Scientist: The target is the type 4 secretion system PilS N-terminal domain-containing protein from Enterobacteriaceae.

Target sequence: MGRAVTVAPASTSGFNNGFTVTYEKVPQDACIQIATQISRTGLTNGITLNSTAHSDGKVTTEEASAQCTADNGSTGTNKLIFTING

Starting nanobody, numbered sequentially: QVQLVESGGGLVQPGGSLRLSCVASGFTSTFFMYNWFRQAPGKEREFVAGVLSGLGITYYADSVKGRFTVSRDDAKNTVYLQMNSLKPEDTGVYYCKREDLFSDDELWGQGTQVTVSS

A model of the two together, with the target as the first chain:
């Protein structure tokens, strides 16, 4: 798979009322800064950093730093998923 | 088909400034990432700075935070890297990469050379 970005429908409680955005080639510093900035917007109800899910959509900088570690930072392979309810 | 062309590199003295440009062709999306990377001789390519399109979120490697600024001009489909207070450690070939639905890890542009020398 050569894709770095995917957008797909999200379903909760049997309704398709939102979408997910997945980024798969995210450098460490980008992963941390994007996750924390999106967390502050309040627009997402789910953020996943690599294997760690935050179902309340809230991520502190300390959490993001501990979780955005897939690549040790050069060109990046961190995975970042947002869930946005519509 | 997406193509990215970097330009604006050159030779500058420490403390100087350069503005790099990355012109993209093809379609665009709110969700694309535009990332700048650099590679010094004998070193691995490293992340420098980037922007998550549409949303306007910018992010920076610690080594350049406060000195470099990423911006985007949607009308020209161009991403800029403004580099201020340049140091010899910033020397290298700078590459722009768009992370999108058709990203290919093996395809990098030729880049633009930045040399910071006293």

Colleague: All structures and outcomes here are model predictions, plausible but untested by experiment.

Scientist: Is G54F/S103D predicted to harm binding?

Colleague: No, it helps, and becomes the baseline. In the binder's CDR2, Gly54 has no lasting contact, whereas Phe54 packs against target Ile84, plausibly burying hydrophobic surface. Position 103 in CDR3 only grazes the target either way, and binder Asp105 stops packing against target Lys25. Neither mutation is tested alone.

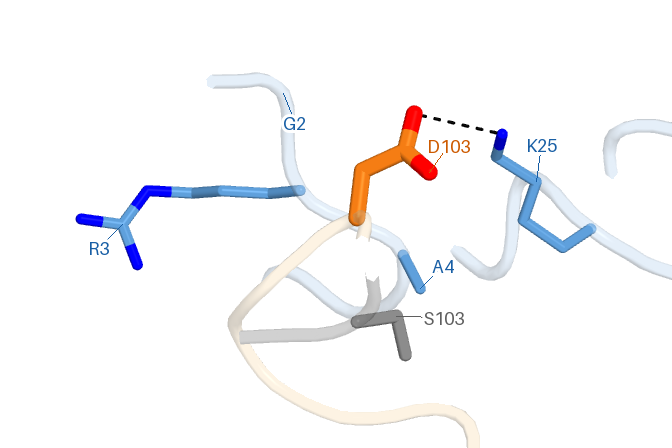
S103D near target Gly2, Arg3, Ala4 and Lys25, with the old side chain gray, the new one orange and target residues blue. In every panel, a dashed line is a polar contact in that particular model; the discussion ignores those that don't recur across predictions.

Scientist: How does F54L/Y59N/D105S rank: better, worse or tied?

Colleague: Far worse, with no reliable binding pose predicted. It shrinks Phe54 and removes the Tyr59 ring that rests on target Ala30, Gln33 and Ile34. Asp105 has no stable contact to lose, so I suspect the aromatic losses.

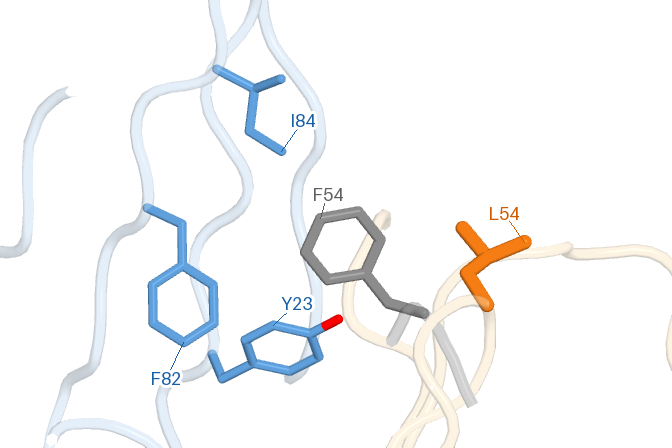
F54L overlaid on the baseline pose, near target Tyr23, Phe82 and Ile84.

Scientist: Would swapping in L52E/L55M/D103T be an upgrade?

Colleague: No, a large predicted downgrade. Glu52 keeps leucine's contacts with target Tyr23 and Ile34 and adds a hydrogen bond to Tyr23, but burying a charge there may be costly. Met55 holds target Ile38 and loses Leu43, while Thr103 remains peripheral. Binder Phe31 also loses several contacts.

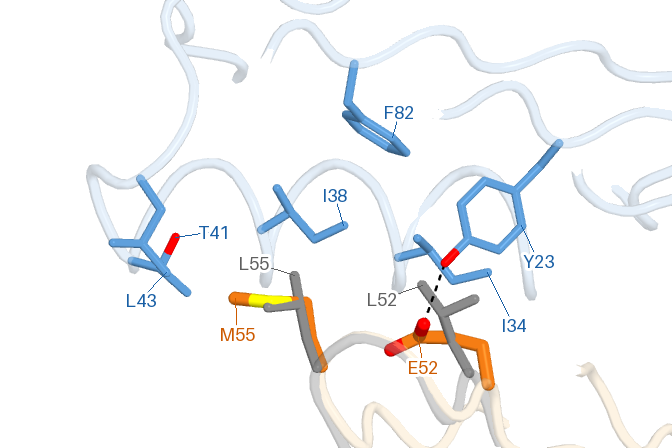
L52E/L55M among target Tyr23, Ile34, Ile38, Thr41, Leu43 and Phe82.

Scientist: Does F31V/Y59S/D100K undermine what the baseline does well?

Colleague: Yes, severely: the model cannot place it confidently. In the baseline, CDR1's Phe31 covers target Val7, Phe19 and Val21, and Asp100 hydrogen-bonds to target Val5, backbone to backbone. Valine and serine probably cannot fill the space left by two rings.

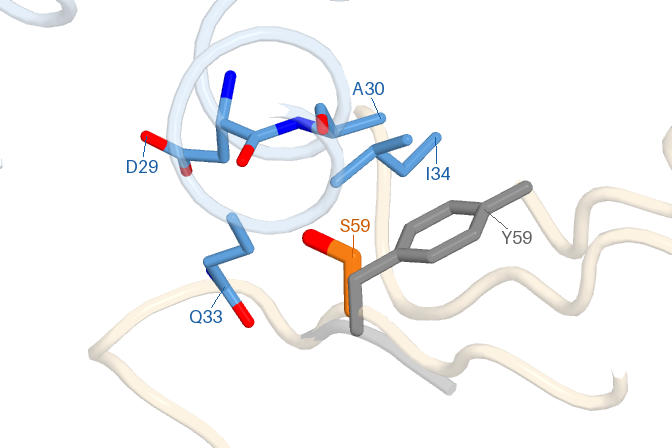
Y59S overlaid on the baseline pose, near target Asp29, Ala30, Gln33 and Ile34.

Scientist: Is M33I/N35E/L101E expected to increase affinity?

Colleague: No, a decrease is expected. Ile33 keeps target Tyr23 but trades Val26 for Val5. Glu35, like asparagine, only brushes target Pro27, and Glu101 lies against hydrophobic Val7. Binder Asp104 gains a salt bridge to target Arg3, but framework Phe37 leaves target Pro27 and Thr75. Acids beside nonpolar surface may contribute to the loss.

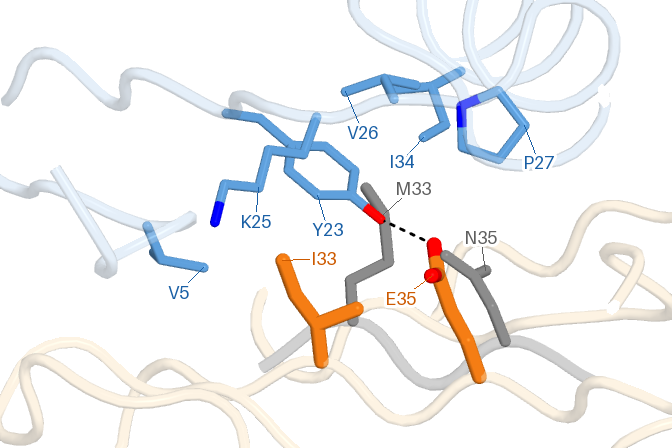
M33I/N35E near target Val5, Tyr23, Lys25, Val26, Pro27 and Ile34.

Scientist: Would ordering T58R/F102L/D105M give me a better binder?

Colleague: No, a much worse one is predicted. Arg58 keeps threonine's backbone hydrogen bond to target Gln37, Leu102 reaches target Val7, and Met105 grazes target Arg3. But the pose shifts and binder Phe31 loses Val7, Val21 and its bond to Tyr23, which may outweigh the new contacts.

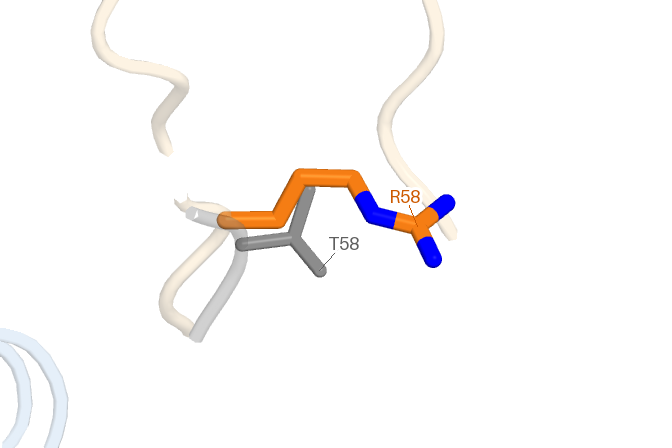
T58R, with no target residue near enough to be drawn.

Scientist: Is T58S/Y59R deleterious to binding?

Colleague: Yes, strongly so in the prediction, which yields no trustworthy pose. Serine could still make Thr58's backbone bond, so the likelier problem is replacing Tyr59's flat ring with a flexible, charged side chain against the target's helix.

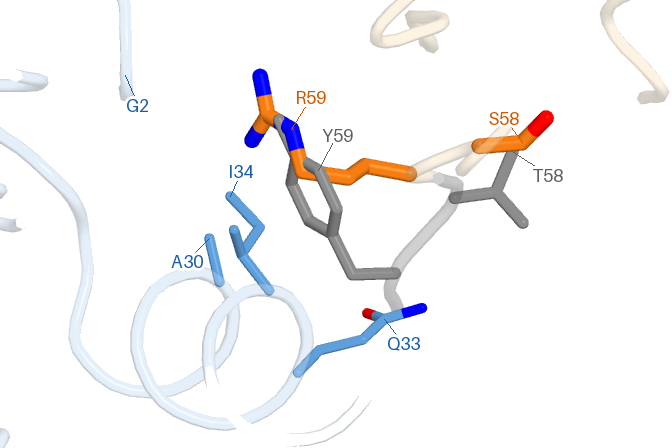
T58S/Y59R near target Gly2, Ala30, Gln33 and Ile34.

Scientist: Better, worse or a tie for Y34L/L55F/F102D?

Colleague: Better, by prediction, and all three mutations join the baseline. Leu55 contacts target Ile38 and Leu43; Phe55 spans Tyr23, Ile38, Thr44, Phe82 and Ile84, apparently filling a largely hydrophobic hollow. Where Phe102 only skims target Ala4, Asp102 makes backbone hydrogen bonds with Arg3 and Val5. Position 34 has no stable contact either way. Binder Phe54 picks up target Phe19 from Phe31, which gains Val5 but loses its bond to Tyr23. The credit cannot be divided among the mutations.

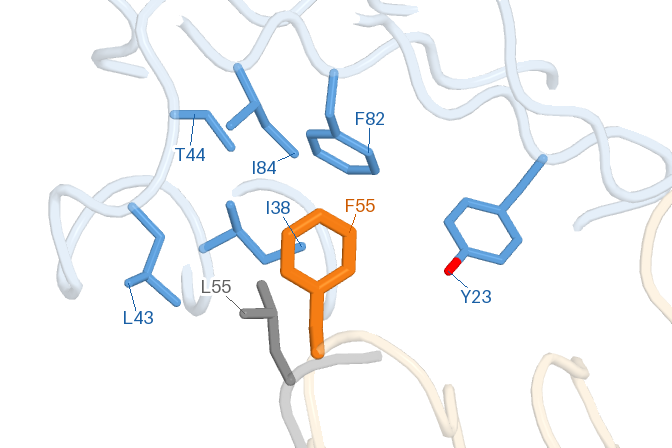
L55F among target Tyr23, Ile38, Leu43, Thr44, Phe82 and Ile84.

Scientist: Suppose I swap in D102W/D104E. Is that an upgrade?

Colleague: No, the model calls it a downgrade. Glu104 turns a glancing contact into a salt bridge with target Arg3, but Trp102 loses both backbone hydrogen bonds. That pairing with the target's strand may be worth more than an exposed salt bridge.

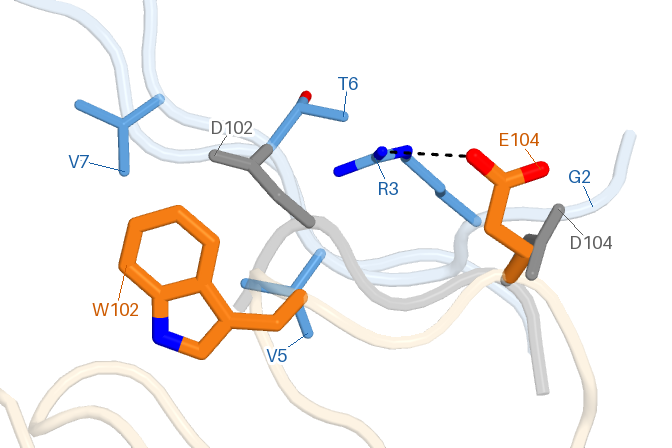
D102W/D104E beside target Gly2, Arg3, Val5, Thr6 and Val7.

Scientist: Does I57M/K97Y/D102S undercut the baseline?

Colleague: Yes, predicted binding falls sharply. Met57 keeps isoleucine's contacts with target Ile34, Gln37 and Ile38, and position 97 still barely reaches the target. Ser102 loses the backbone bonds, suggesting that the side chain helps set the loop's shape. Binder Phe31, Phe54 and Phe55 also lose some packing.

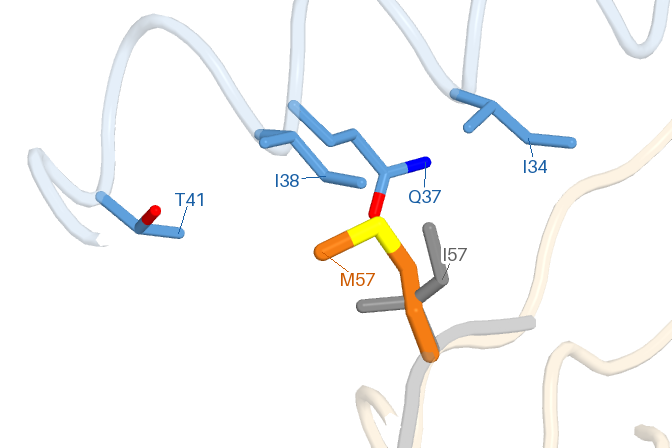
I57M beside target Ile34, Gln37, Ile38 and Thr41.

Scientist: Should F54K/I57L/D103T raise affinity?

Colleague: No, a large drop is expected, with no dependable pose. Phe54 sits on target Phe19, Val21 and Ile84, a greasy patch that probably suits lysine poorly. The changes to helix-facing Ile57 and peripheral Asp103 may contribute too.

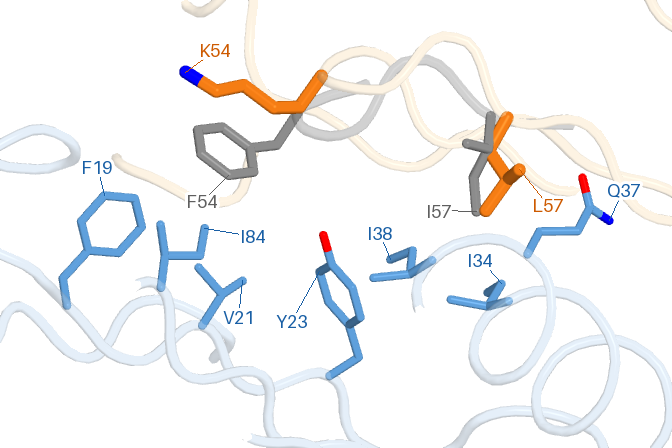
F54K/I57L near target Phe19, Val21, Tyr23, Ile34, Gln37, Ile38 and Ile84.

Scientist: If I order N35W/L52F/F55I, do I get a better binder?

Colleague: No, a far poorer one according to the model, which cannot settle on a pose. Ile55 removes the ring from the hollow, while bulkier residues may crowd position 52, against target Tyr23 and Ile34, and position 35, near target Pro27.

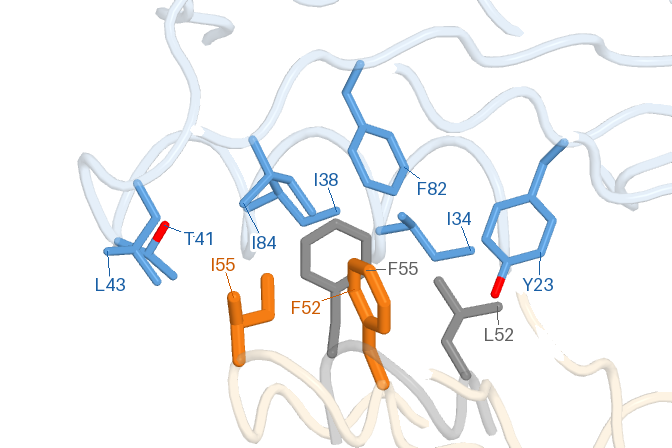
L52F/F55I near target Tyr23, Ile34, Ile38, Thr41, Leu43, Phe82 and Ile84.

Scientist: Does I57L/D104G hurt binding?

Colleague: Yes, it is predicted to. Leu57 touches the same helix residues as isoleucine, and Gly104, like aspartate, only grazes the target's N-terminus. The contacts don't explain the loss, though glycine might loosen CDR3.

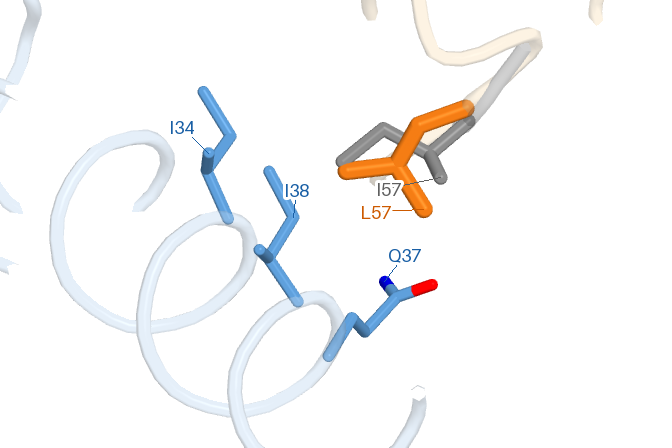
I57L against target Ile34, Gln37 and Ile38.

Scientist: Where does F55V/Y59T/L101D fall: better, worse or level?

Colleague: Much worse, and no convincing complex is predicted. Two rings give way to small branched residues, and a charge replaces Leu101, which lies along target Val5, Thr6 and Val7. Stripping three packing sites at once is probably too much.

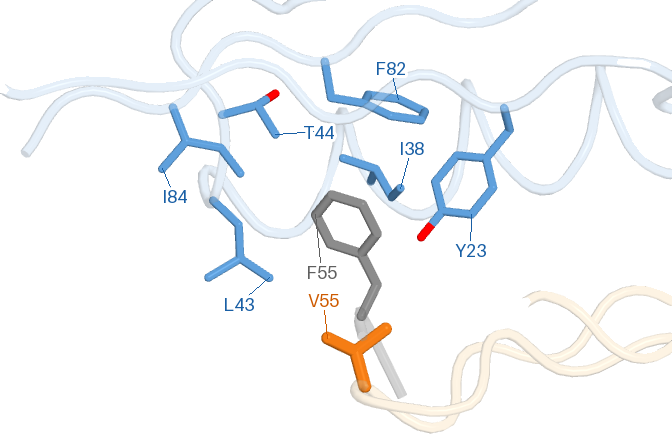
F55V overlaid on the baseline pose, near target Tyr23, Ile38, Leu43, Thr44, Phe82 and Ile84.

Scientist: Would F31L/T58F/Y59F be a step up?

Colleague: No, a big predicted step down. Phe58 preserves the backbone bond to target Gln37, and Phe59 keeps tyrosine's packing. Leu31, however, has no lasting contact where Phe31 covers target Val5, Val7 and Val21, making it the main suspect. Binder Asp62 also approaches target Asp29, gaining a backbone bond but bringing like charges together.

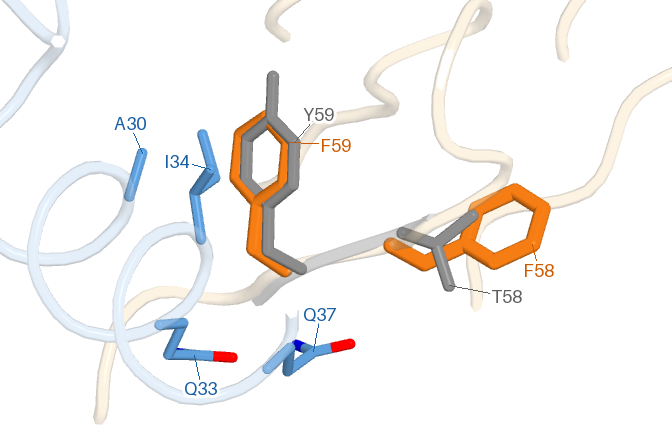
T58F/Y59F beside target Ala30, Gln33, Ile34 and Gln37.

Scientist: Does L52I/F55I/E99D erode the baseline's strengths?

Colleague: Yes, it is modelled as worse. Ile52 still contacts target Tyr23 and Ile34, and Asp99 still meets target Ala4. Ile55 reaches only target Ile38 and Leu43, much like the original leucine, which supports the idea that the hollow suits a ring. Binder Phe31 also loses target Val5, and Trp108 loses target Thr75.

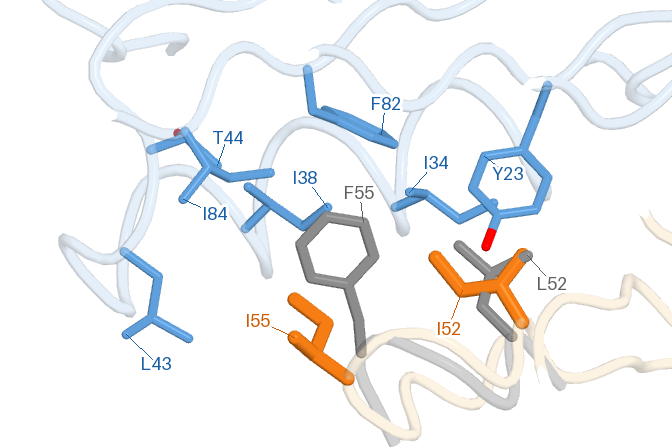
L52I/F55I among target Tyr23, Ile34, Ile38, Leu43, Thr44, Phe82 and Ile84.

Scientist: Do you expect higher affinity from T58N/Y59R?

Colleague: No, I expect much lower, and the pose is uncertain. The baseline's bond to target Gln37 uses position 58's backbone, so lost Tyr59 packing is the likelier cause. Every mutant without a ring at 59 lacks a reliable pose, although each carries other mutations.

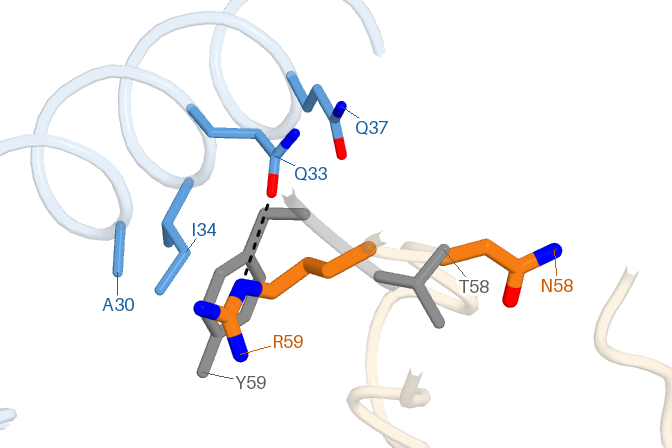
T58N/Y59R near target Ala30, Gln33, Ile34 and Gln37.

Scientist: Would N35L/D104Q be a better binder to order?

Colleague: No, it is predicted to be far worse. Leu35 packs against target Pro27, which asparagine only brushes, and Gln104 stays marginal beside target Arg3. Losing the charge could matter, but the contacts don't account for so large a drop.

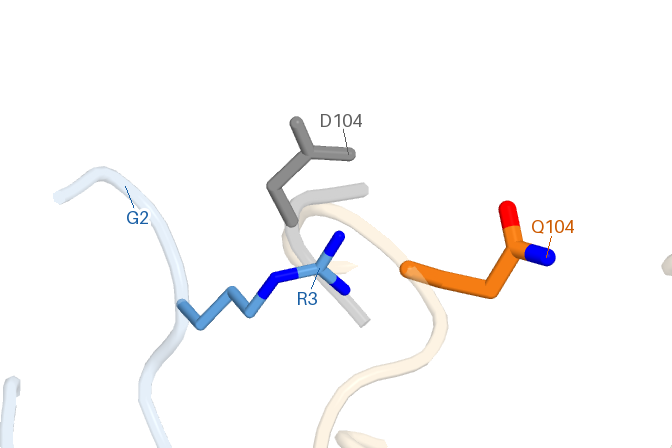
D104Q near target Gly2 and Arg3.

Scientist: Is L52Q/D103E detrimental?

Colleague: Yes, greatly, in the model. Gln52 keeps leucine's contacts and hydrogen-bonds to target Tyr23, as glutamate does, while Glu103 remains peripheral. Binder Phe47, Phe54 and Phe55 lose target Ala30, Val21 and Tyr23, respectively. Even uncharged, a polar group at 52 may disturb the surrounding packing.

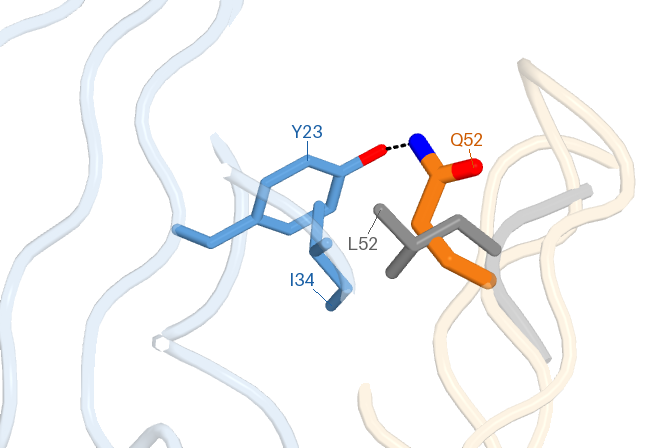
L52Q beside target Tyr23 and Ile34.

Scientist: Which design is best overall?

Colleague: The one carrying Y34L/G54F/L55F/F102D/S103D. Its predicted binding is far better than the starting nanobody's, and its interface is modelled with confidence.

Final sequence: QVQLVESGGGLVQPGGSLRLSCVASGFTSTFFMLNWFRQAPGKEREFVAGVLSFFGITYYADSVKGRFTVSRDDAKNTVYLQMNSLKPEDTGVYYCKREDLDDDDELWGQGTQVTVSS

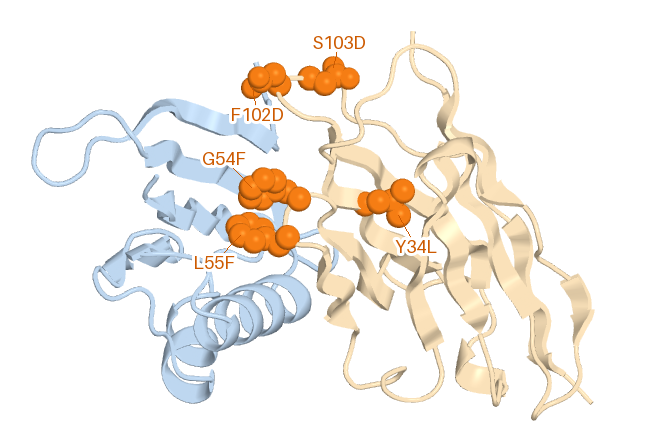
The final complex, with the target pale blue, the binder pale orange and side chains that differ from the start as orange spheres.

Scientist: What does this target want from a binder?

Colleague: The predictions favor broad hydrophobic coverage by aromatic rings: Phe31 on target Val5, Val7 and Val21; Phe54 on target Phe19, Val21 and Ile84; Phe55 in the hollow between target Tyr23, Ile38 and Phe82; and Tyr59 on the helix. Aliphatic Met33, Leu52, Ile57 and Leu101 fill in around them, while framework Phe37 and Phe47 cover target Pro27.

At the edges, they favor backbone hydrogen bonds from binder Thr58 and Tyr60 to the helix, and from Asp102 to target Arg3 and Val5. Binder Glu106 adds a salt bridge to target Lys25.

They disfavor shrinking the rings, putting polar or charged residues at 52, 54 or 101, and replacing Asn35 or the aspartates at 102 to 104. An extra hydrogen bond or salt bridge is no guarantee of a gain. Because the mutations always come in groups, each preference for a single position remains an inference.